Mutating a minibinder against Paenibacillus FliK

Target, flagellar hook-length control protein FliK (possibly a single domain): MLGATGVRGATGFTGPTGATGNTGATGVTGPTGPGPTIGATVLFNALGTTQSVSAASPITFSQSSLEGVTFNGTTTLTIVTAGFYFFSWQVAPATGHSLPNIFGVVVNGNTTTTSNMSSNDMDGIVAGTAIMNMNFGDTVQLYNLSAQDKNITATQTAASLNIFRIGT

Starting binder, 76 residues: MSNNEFELSEEAIKIFKAIRSLEGKVFYSGDSSEEDREELLKLYKKFLELILKEHPEIKDKKFAVDENSNKLILMQ

The two are predicted to dock like this:
């Protein structure tokens, strides 16, 4: 739970209500509505593919929906408009890995100041939230913070990162 | 409490649980409406306003919500 120090340890994390059960959705209805809200959704949809993510490395996303946030096409969102952002993310690691499964949001490449979560369940979804006051040019990635490489696979949405600007 | 952790109030916990429930619909179900997205954004803003009122020292900080312990956790 003191995520800034890395491995949260032995507690099994219960993912967000609803997020753990909604792996079937392929609708990328992310934060993009025509409304005034700045935000982004990036997804890795594992239909027929597996992503191997090295330890201490970011997840690659295959789909995006963007409003006033830029995305480099692979791993990295970049903040354009400063303000408070709500972050919501989840990862579905493949079975058979050494535990724990640790993932988290990384800002400006700094893996020591991250919103990470861990699971001791081999099949458990790892999910988390954060609220951060972001500056122009800040970068955001979703990392495998585990000590081992992890495969993410086997669900329609095997990884997601959603952000919304919610205030100044 | 430590300077890295803050308790969520009962009101904040209720708002956060509503947020998590609606996130499931908006982001993951494919069955969301514009009204659902607008309500989610309203709840995010309400949550932020409440926690800044209850813990003004977190202004300009990065933090995570740990719903298992019902705490705000400062990120360094």
């Amino acid at each position: 739970m003191l995520g800034a120090t890395g491995v949260r340890g032995a507690t099994g994390f219960t993912g967000p209500t609803g997020a753990t059960g909604n792996t079937g959705a392929t609708g990328v209805t992310g934060p993009t509505g025509p409304g005034p809200t700045i935000g982004a959704t990036v997804l890795f949809n594992a239909l027929g593919t597996t992503q191997s993510v090295s330890a201490a490395s970011p997840i690659t996303f295959s789909q995006s929906s963007l409003e006033g946030v830029t995305f480099n096409g692979t791993t990295t969102l970049t903040i354009v408009t400063a303000g408070f952002y709500f972050f919501s993310w989840q990862v579905a690691p493949a079975t058979g890995h050494s535990l724990p499964n640790i993932f988290g949001v990384v800002v400006n490449g700094n893996t020591t100041t991250t919103s990470n979560m861990s699971s001791n369940d081999m099949d458990g979804i790892v999910a988390g939230t954060a609220i951060m006051n972001m500056n122009f040019g800040d970068t955001v990635q979703l990392y495998n913070l585990s000590a081992q490489d992890k495969n993410i696979t086997a669900t329609q949405t095997a990884a997601s990162l959603n952000i919304f600007r919610i205030g100044t | 409490m430590s300077n890295n952790e803050f308790e969520l109030s009962e009101e904040a916990i209720k708002i956060f649980k509503a947020i998590r429930s609606l996130e499931g619909k908006v982001f993951y179900s494919g069955d969301s409406s514009e009204e659902d997205r607008e309500e989610l954004l309203k709840l995010y803003k309400k949550f932020l306003e409440l926690i800044l009122k209850e813990h003004p020292e977190i202004k300009d900080k990065k933090f995570a919500v740990d719903e298992n312990s019902n705490k705000l956790i400062l990120m360094q």

The site was a largely hydrophobic face of the target's strands. Two binder helices covered target Phe84, Phe86, Phe164 and Ile166, while the binder's second strand paired with target Thr129 and Ile131. All structures and binding effects here are model predictions, not experimental findings.

Each mutant was built on, and compared with, the incumbent, the best design so far. Mutated residues are the binder's, and the residues they contact are the target's.

1. The binder received p.Glu5Val + p.Leu48His + p.Leu52Thr. Glu5 had no steady contact; in helix 2, both leucines touched target Phe84, and Leu48 also reached Ile166. Predicted binding declined. His48 kept those partners and added Ile131, but Thr52 lost Phe84. Polar side chains probably suited this greasy patch poorly.

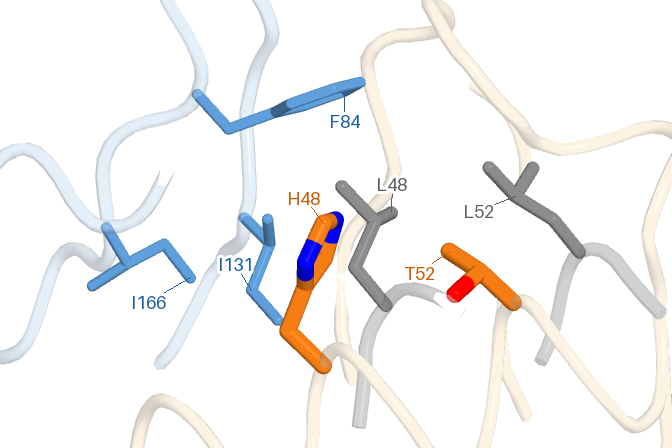
p.Leu48His and p.Leu52Thr near target Phe84, Ile131 and Ile166, with old side chains gray, new ones orange and target residues blue. Throughout, dashed lines are the polar contacts of just the one model drawn; the discussion ignores those that don't recur across predictions.

2. In p.Arg20Gln + p.Ile51Val + p.Leu52Lys + p.Ile73Phe, helix 1's Arg20 had hydrogen-bonded to target Ser88, Ile51 grazed Ile131, Leu52 touched Phe84, and Ile73 had no partner. The modelled interaction was far weaker than the incumbent's. No reliable pose emerged; placing a charge beside Phe84 was one possible cause.

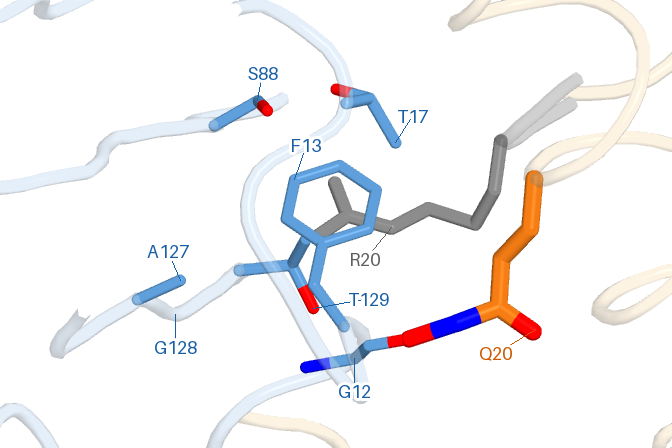
p.Arg20Gln with target Ser88, Ala127 and Thr129.

3. Next came p.Ala64Leu + p.Asn68Ile + p.Ser69Glu. Ala64, in strand 2, had brushed target Ser115, Thr129 and Ala130; in the following loop, Asn68 skimmed Gly12 and Thr14, and Ser69 was free. Predictions suggested essentially unchanged binding. Leu64 made only glancing contacts and the new loop residues no steady ones, so these positions seemed peripheral.

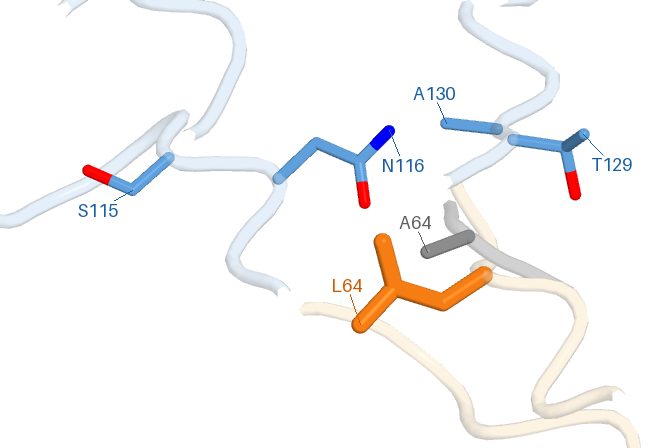
p.Ala64Leu with target Ser115, Asn116, Thr129 and Ala130.

4. The mutant p.Arg20Ile + p.Lys62Ser + p.Glu67Asp replaced the Ser88 partner Arg20, a strand 2 lysine lying against target Val107 and Met132, and a noncontacting loop residue. The computed verdict was inconsequential. Ile20 merely grazed Thr129, while Ser62 kept Met132 and hydrogen-bonded to the Asn133 backbone, perhaps offsetting the lost bond.

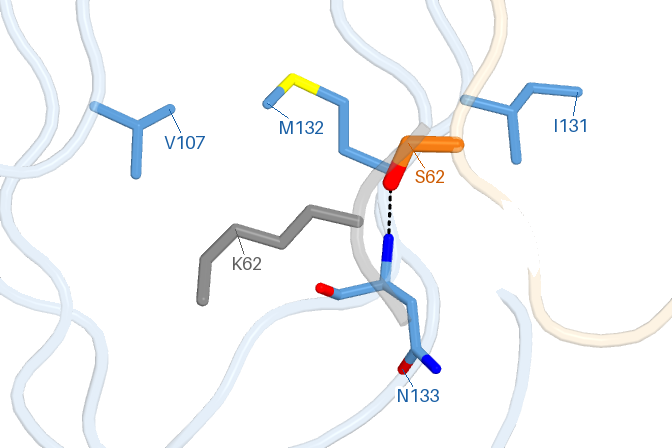
p.Lys62Ser with target Val107, Met132 and Asn133.

5. p.Arg20Ile + p.Glu23Gln + p.Val65Asn altered both helix 1 partners of target Ser88, plus a strand 2 valine whose backbone bonded to Thr129. The predicted verdict was reduced binding. The complex could not be placed confidently. Since Ile20 had been tolerated in mutant 4, suspicion fell on disturbing both Ser88 partners together, or on asparagine's poor fit to a strand.

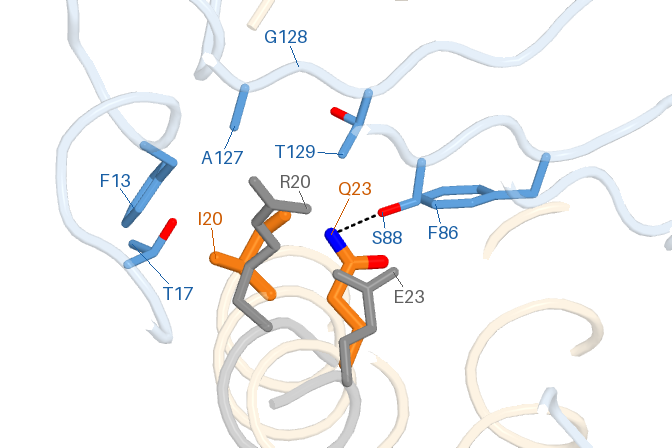
p.Arg20Ile and p.Glu23Gln with target Phe86, Ser88 and Thr129.

6. p.Arg20Val + p.Phe27Met + p.Gly30Asn + p.Leu41Met changed Arg20 again, along with the noncontacting loop residue Gly30. Helix 1's Phe27 had rested on target Asn162 and Phe164, and helix 2's Leu41 on Phe164. Predicted affinity fell. Val20 only brushed Arg8 and Met27 lost Asn162, losses that Met41's added contact with Thr37 apparently did not repay.

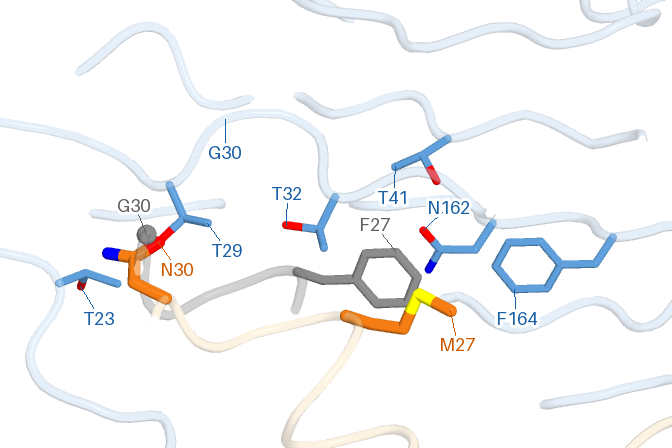
p.Phe27Met and p.Gly30Asn with target Thr32, Asn162 and Phe164.

7. The binder received p.Phe16Ile + p.Lys45Leu + p.Asp60Pro. Phe16, in helix 1, had covered target Phe86 and Thr129; Lys45, in helix 2, lay on Ile166; and loop residue Asp60 grazed Asn133. The modelled outcome was a decline, with no dependable pose. Losing the aromatic ring or stiffening the loop could have been responsible.

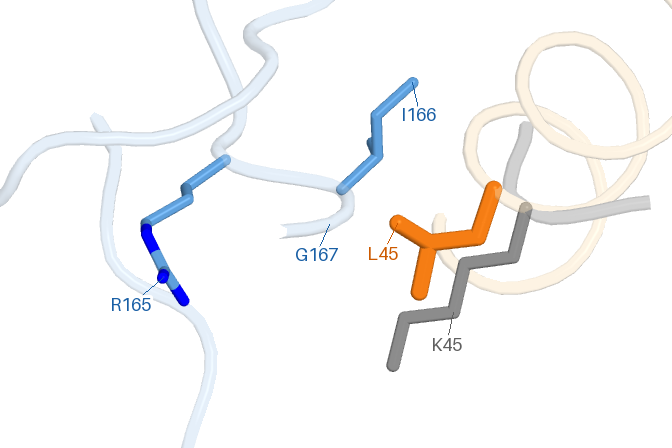
p.Lys45Leu, overlaid on the incumbent's pose, with target Arg165, Ile166 and Gly167.

8. Before p.Leu41Arg + p.Lys45Ile + p.Lys62Phe + p.Phe63Asp, Leu41 touched target Phe164, Lys45 touched Ile166, and Lys62 met Val107 and Met132. Phe63 engaged Ile131 through both side chain and backbone hydrogen bonding. The predicted interaction was far weaker than the incumbent's, and the pose was uncertain. Charges at 41 and 63 plausibly clashed with their hydrophobic surroundings.

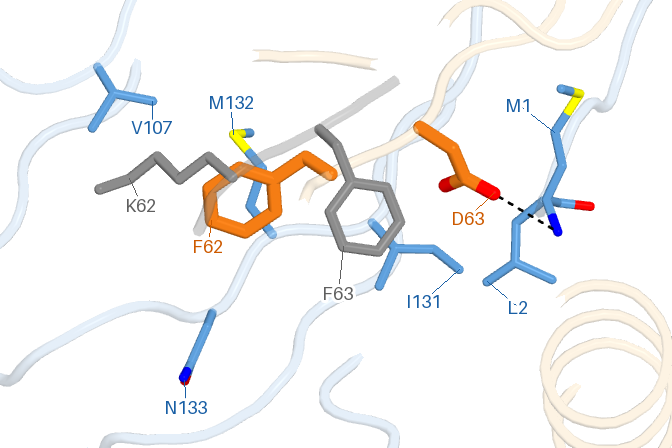
p.Lys62Phe and p.Phe63Asp with target Val107, Ile131 and Met132.

9. p.Tyr28Ile + p.Tyr44His + p.Leu48Ala + p.Ala64Ile combined the peripheral position 64 with three well-engaged ones. Helix 1's Tyr28 had touched target Gln90 and hydrogen-bonded to Asn162; helix 2's Tyr44 and Leu48 together covered Phe84, Phe86, Phe164 and Ile166. Modelling suggested much poorer binding and gave no trustworthy pose. Shrinking three central side chains probably removed too much packing.

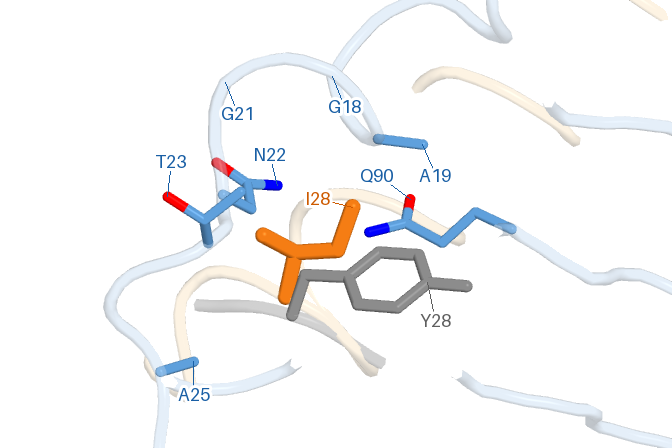
p.Tyr28Ile, overlaid on the incumbent's pose, with target Ala19, Thr23 and Gln90.

10. In p.Lys45Asp + p.Glu67Ile + p.Asn68Lys, Lys45 had lain against target Ile166, Glu67 was free, and Asn68 skimmed Gly12 and Thr14. The computed verdict was strongly detrimental, without a settled pose. Short, charged aspartate may have suited Ile166 poorly, although leucine and isoleucine at 45 had also accompanied losses, always alongside other mutations.

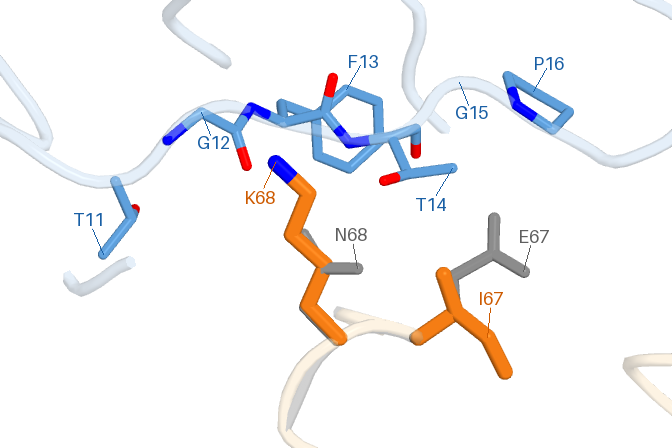
p.Asn68Lys and p.Glu67Ile, overlaid on the incumbent's pose, with target Gly12, Phe13 and Thr14.

11. p.Ser29Asn + p.Ala64Ile + p.Ile73Val changed two noncontacting residues, in a loop and strand 3, and the alanine brushing target Ser115, Thr129 and Ala130. The predicted verdict was roughly unchanged binding. Ile64 settled against Ser115 and Ala130, but the pose shifted, separating binder Phe16 from Thr129 and binder Lys62 from Val107. Gains and losses may have cancelled.

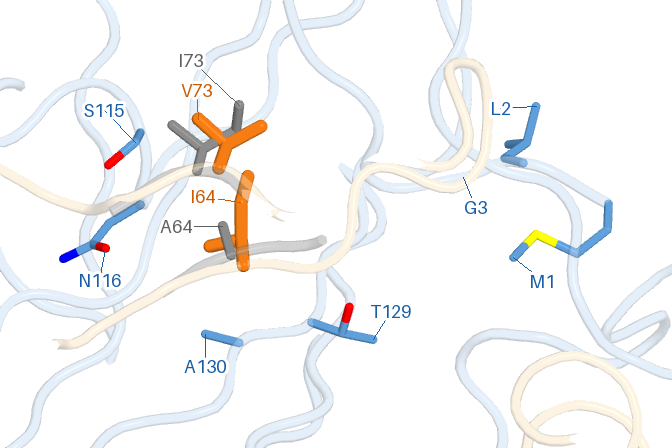
p.Ala64Ile and p.Ile73Val with target Ser115, Thr129 and Ala130.

12. p.Arg37Tyr + p.Leu41Tyr + p.Tyr44Lys reworked one face of helix 2. Arg37 had grazed target Gly33, Leu41 touched Phe164, and Tyr44 covered Phe86, Phe164 and Ile166. Predicted affinity rose, and this mutant became the incumbent. Tyr37 lay against Phe13 and hydrogen-bonded to its backbone; Tyr41 spanned Thr37, Phe164 and Ile166. Lys44 kept both phenylalanines and bonded to Ser88 and Asn162, as suits a greasy stem with a polar tip. Broader coverage probably helped, though no single mutation could be credited.

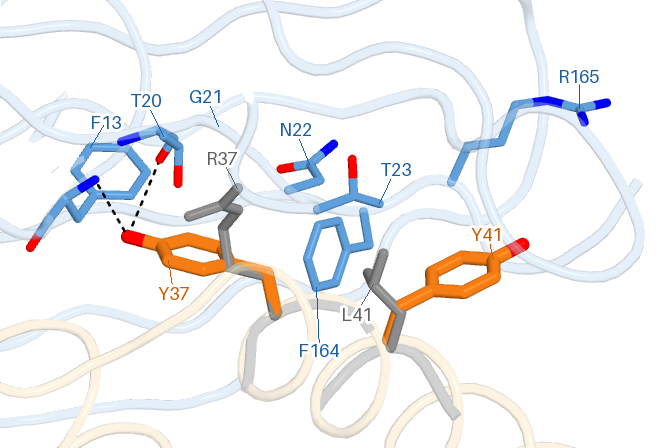
p.Arg37Tyr and p.Leu41Tyr, with the old binder overlaid on the new pose, near target Phe13 and Phe164.

13. The new incumbent received p.Arg20Ile + p.Glu34Thr + p.Lys61Phe. Arg20 now only skimmed target Ser88, Thr129 and their neighbors; Glu34, in helix 2, was free; and loop residue Lys61 brushed Phe84 and Ile131. Predicted binding declined. Ile20 met Arg8 and Phe61 grazed Asn133, while new polar contacts appeared elsewhere, including a salt bridge from binder Lys62 to Asp138. The contacts did not explain the decline.

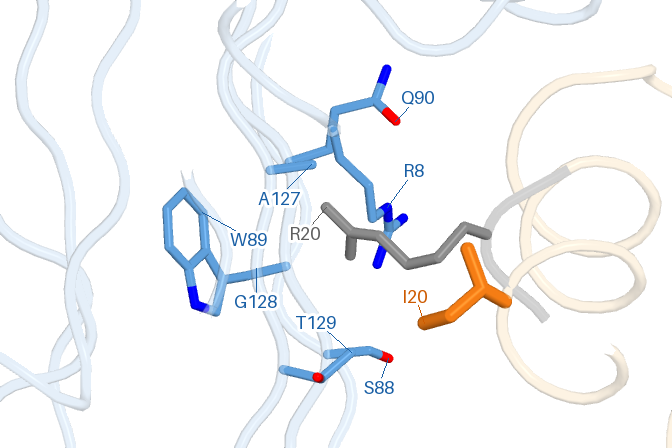
p.Arg20Ile with target Arg8, Ser88 and Thr129.

14. In p.Asn3Asp + p.Ile13Val + p.Arg20Lys + p.Glu54Asp, only Arg20 had touched the target, lightly, around Ser88 and Thr129. The modelled interaction was stronger than the incumbent's, and all four mutations were carried forward. Lys20 hydrogen-bonded to both Ser88 and Thr129, while the other three still made no steady contact. An amine reaching two polar partners was the likeliest explanation, though it was not tested alone.

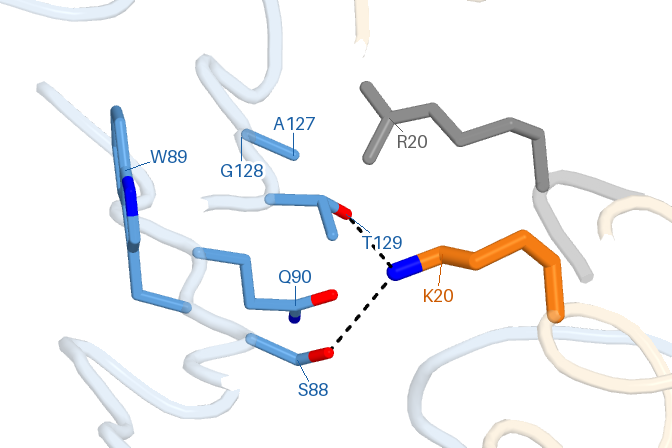
p.Arg20Lys with target Ser88, Gln90 and Thr129.

15. p.Phe16Leu + p.Leu22Pro + p.Asp36Ser + p.Lys62Tyr replaced two noncontacting helix residues, 22 and 36, and two engaged ones. Phe16 had covered target Phe86 and Thr129; Lys62 touched Val107 and Met132 and bonded to the Asn133 backbone. Predictions suggested much poorer binding, with no credible pose. Proline may have broken helix 1, and losing the ring at 16 or adding one at 62 echoed mutants 7 and 8.

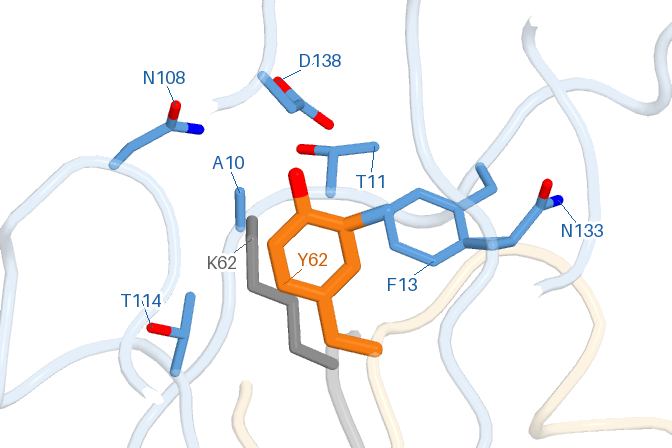
p.Lys62Tyr with target Thr114, Asn133 and Asp138.

16. In p.Ile19Val + p.Ser21Pro + p.Tyr41Phe + p.Ala64Arg, helix 1's Ile19 had touched target Phe86, Ser21 was free, Tyr41 covered Phe164 and Ile166, and Ala64 grazed Thr129 and Ala130. The computed verdict was detrimental. Val19 and Phe41 kept their partners and Arg64 met Ala130, so these contacts offered little explanation. Proline within helix 1 was again a suspect.

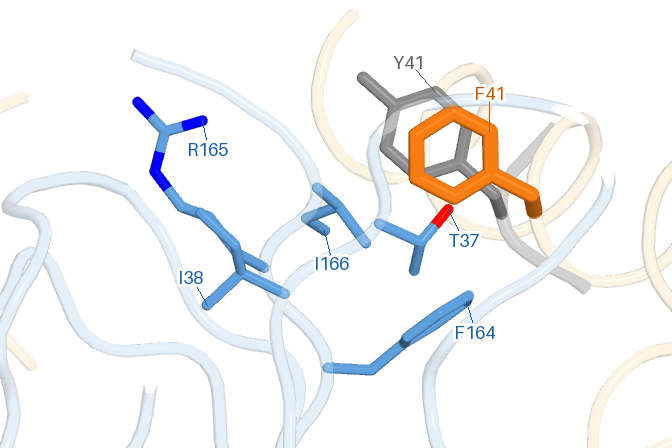
p.Tyr41Phe with target Thr37, Phe164 and Ile166.

The best design was mutant 14, with a confidently modelled interface and far better predicted binding than the start. It carried p.Asn3Asp + p.Ile13Val + p.Arg20Lys + p.Arg37Tyr + p.Leu41Tyr + p.Tyr44Lys + p.Glu54Asp.

Final binder: MSDNEFELSEEAVKIFKAIKSLEGKVFYSGDSSEEDYEELYKLKKKFLELILKDHPEIKDKKFAVDENSNKLILMQ

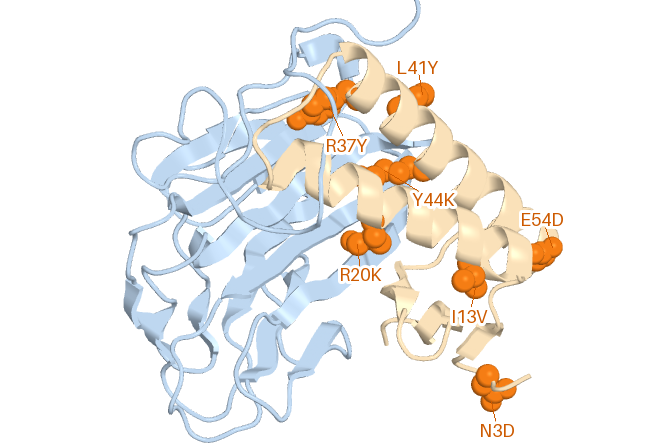
The whole final complex, with the target pale blue, the binder pale orange and side chains that differ from the start as orange spheres.

The predictions favored broad hydrophobic cover of this target: binder Phe16 and Ile19 on target Phe86, Leu48 and Leu52 on Phe84, and Tyr41 and Lys44 on Phe164 and Ile166. In the final model, Lys44 contributed packing without its earlier hydrogen bonds, and Tyr37 lay on target Pro34 and Ala40. Binder Phe27 and Tyr28 extended the cover to target Asn162, Gln90 and Ser160.

They also favored polar side chains, binder Lys20 and Glu23, at target Ser88, and an intact strand pairing binder Phe63 and Val65 with target Ile131 and Thr129. Binder position 62 accommodated lysine or serine, each able to bond to the target's Asn133 backbone.

With the caveat that mutations always came in groups, the predictions argued against polar or small residues at binder 48 and 52, aliphatic replacements for Phe16, aromatics at 62, charge at 41 or 63, replacing Lys45, and proline within helix 1.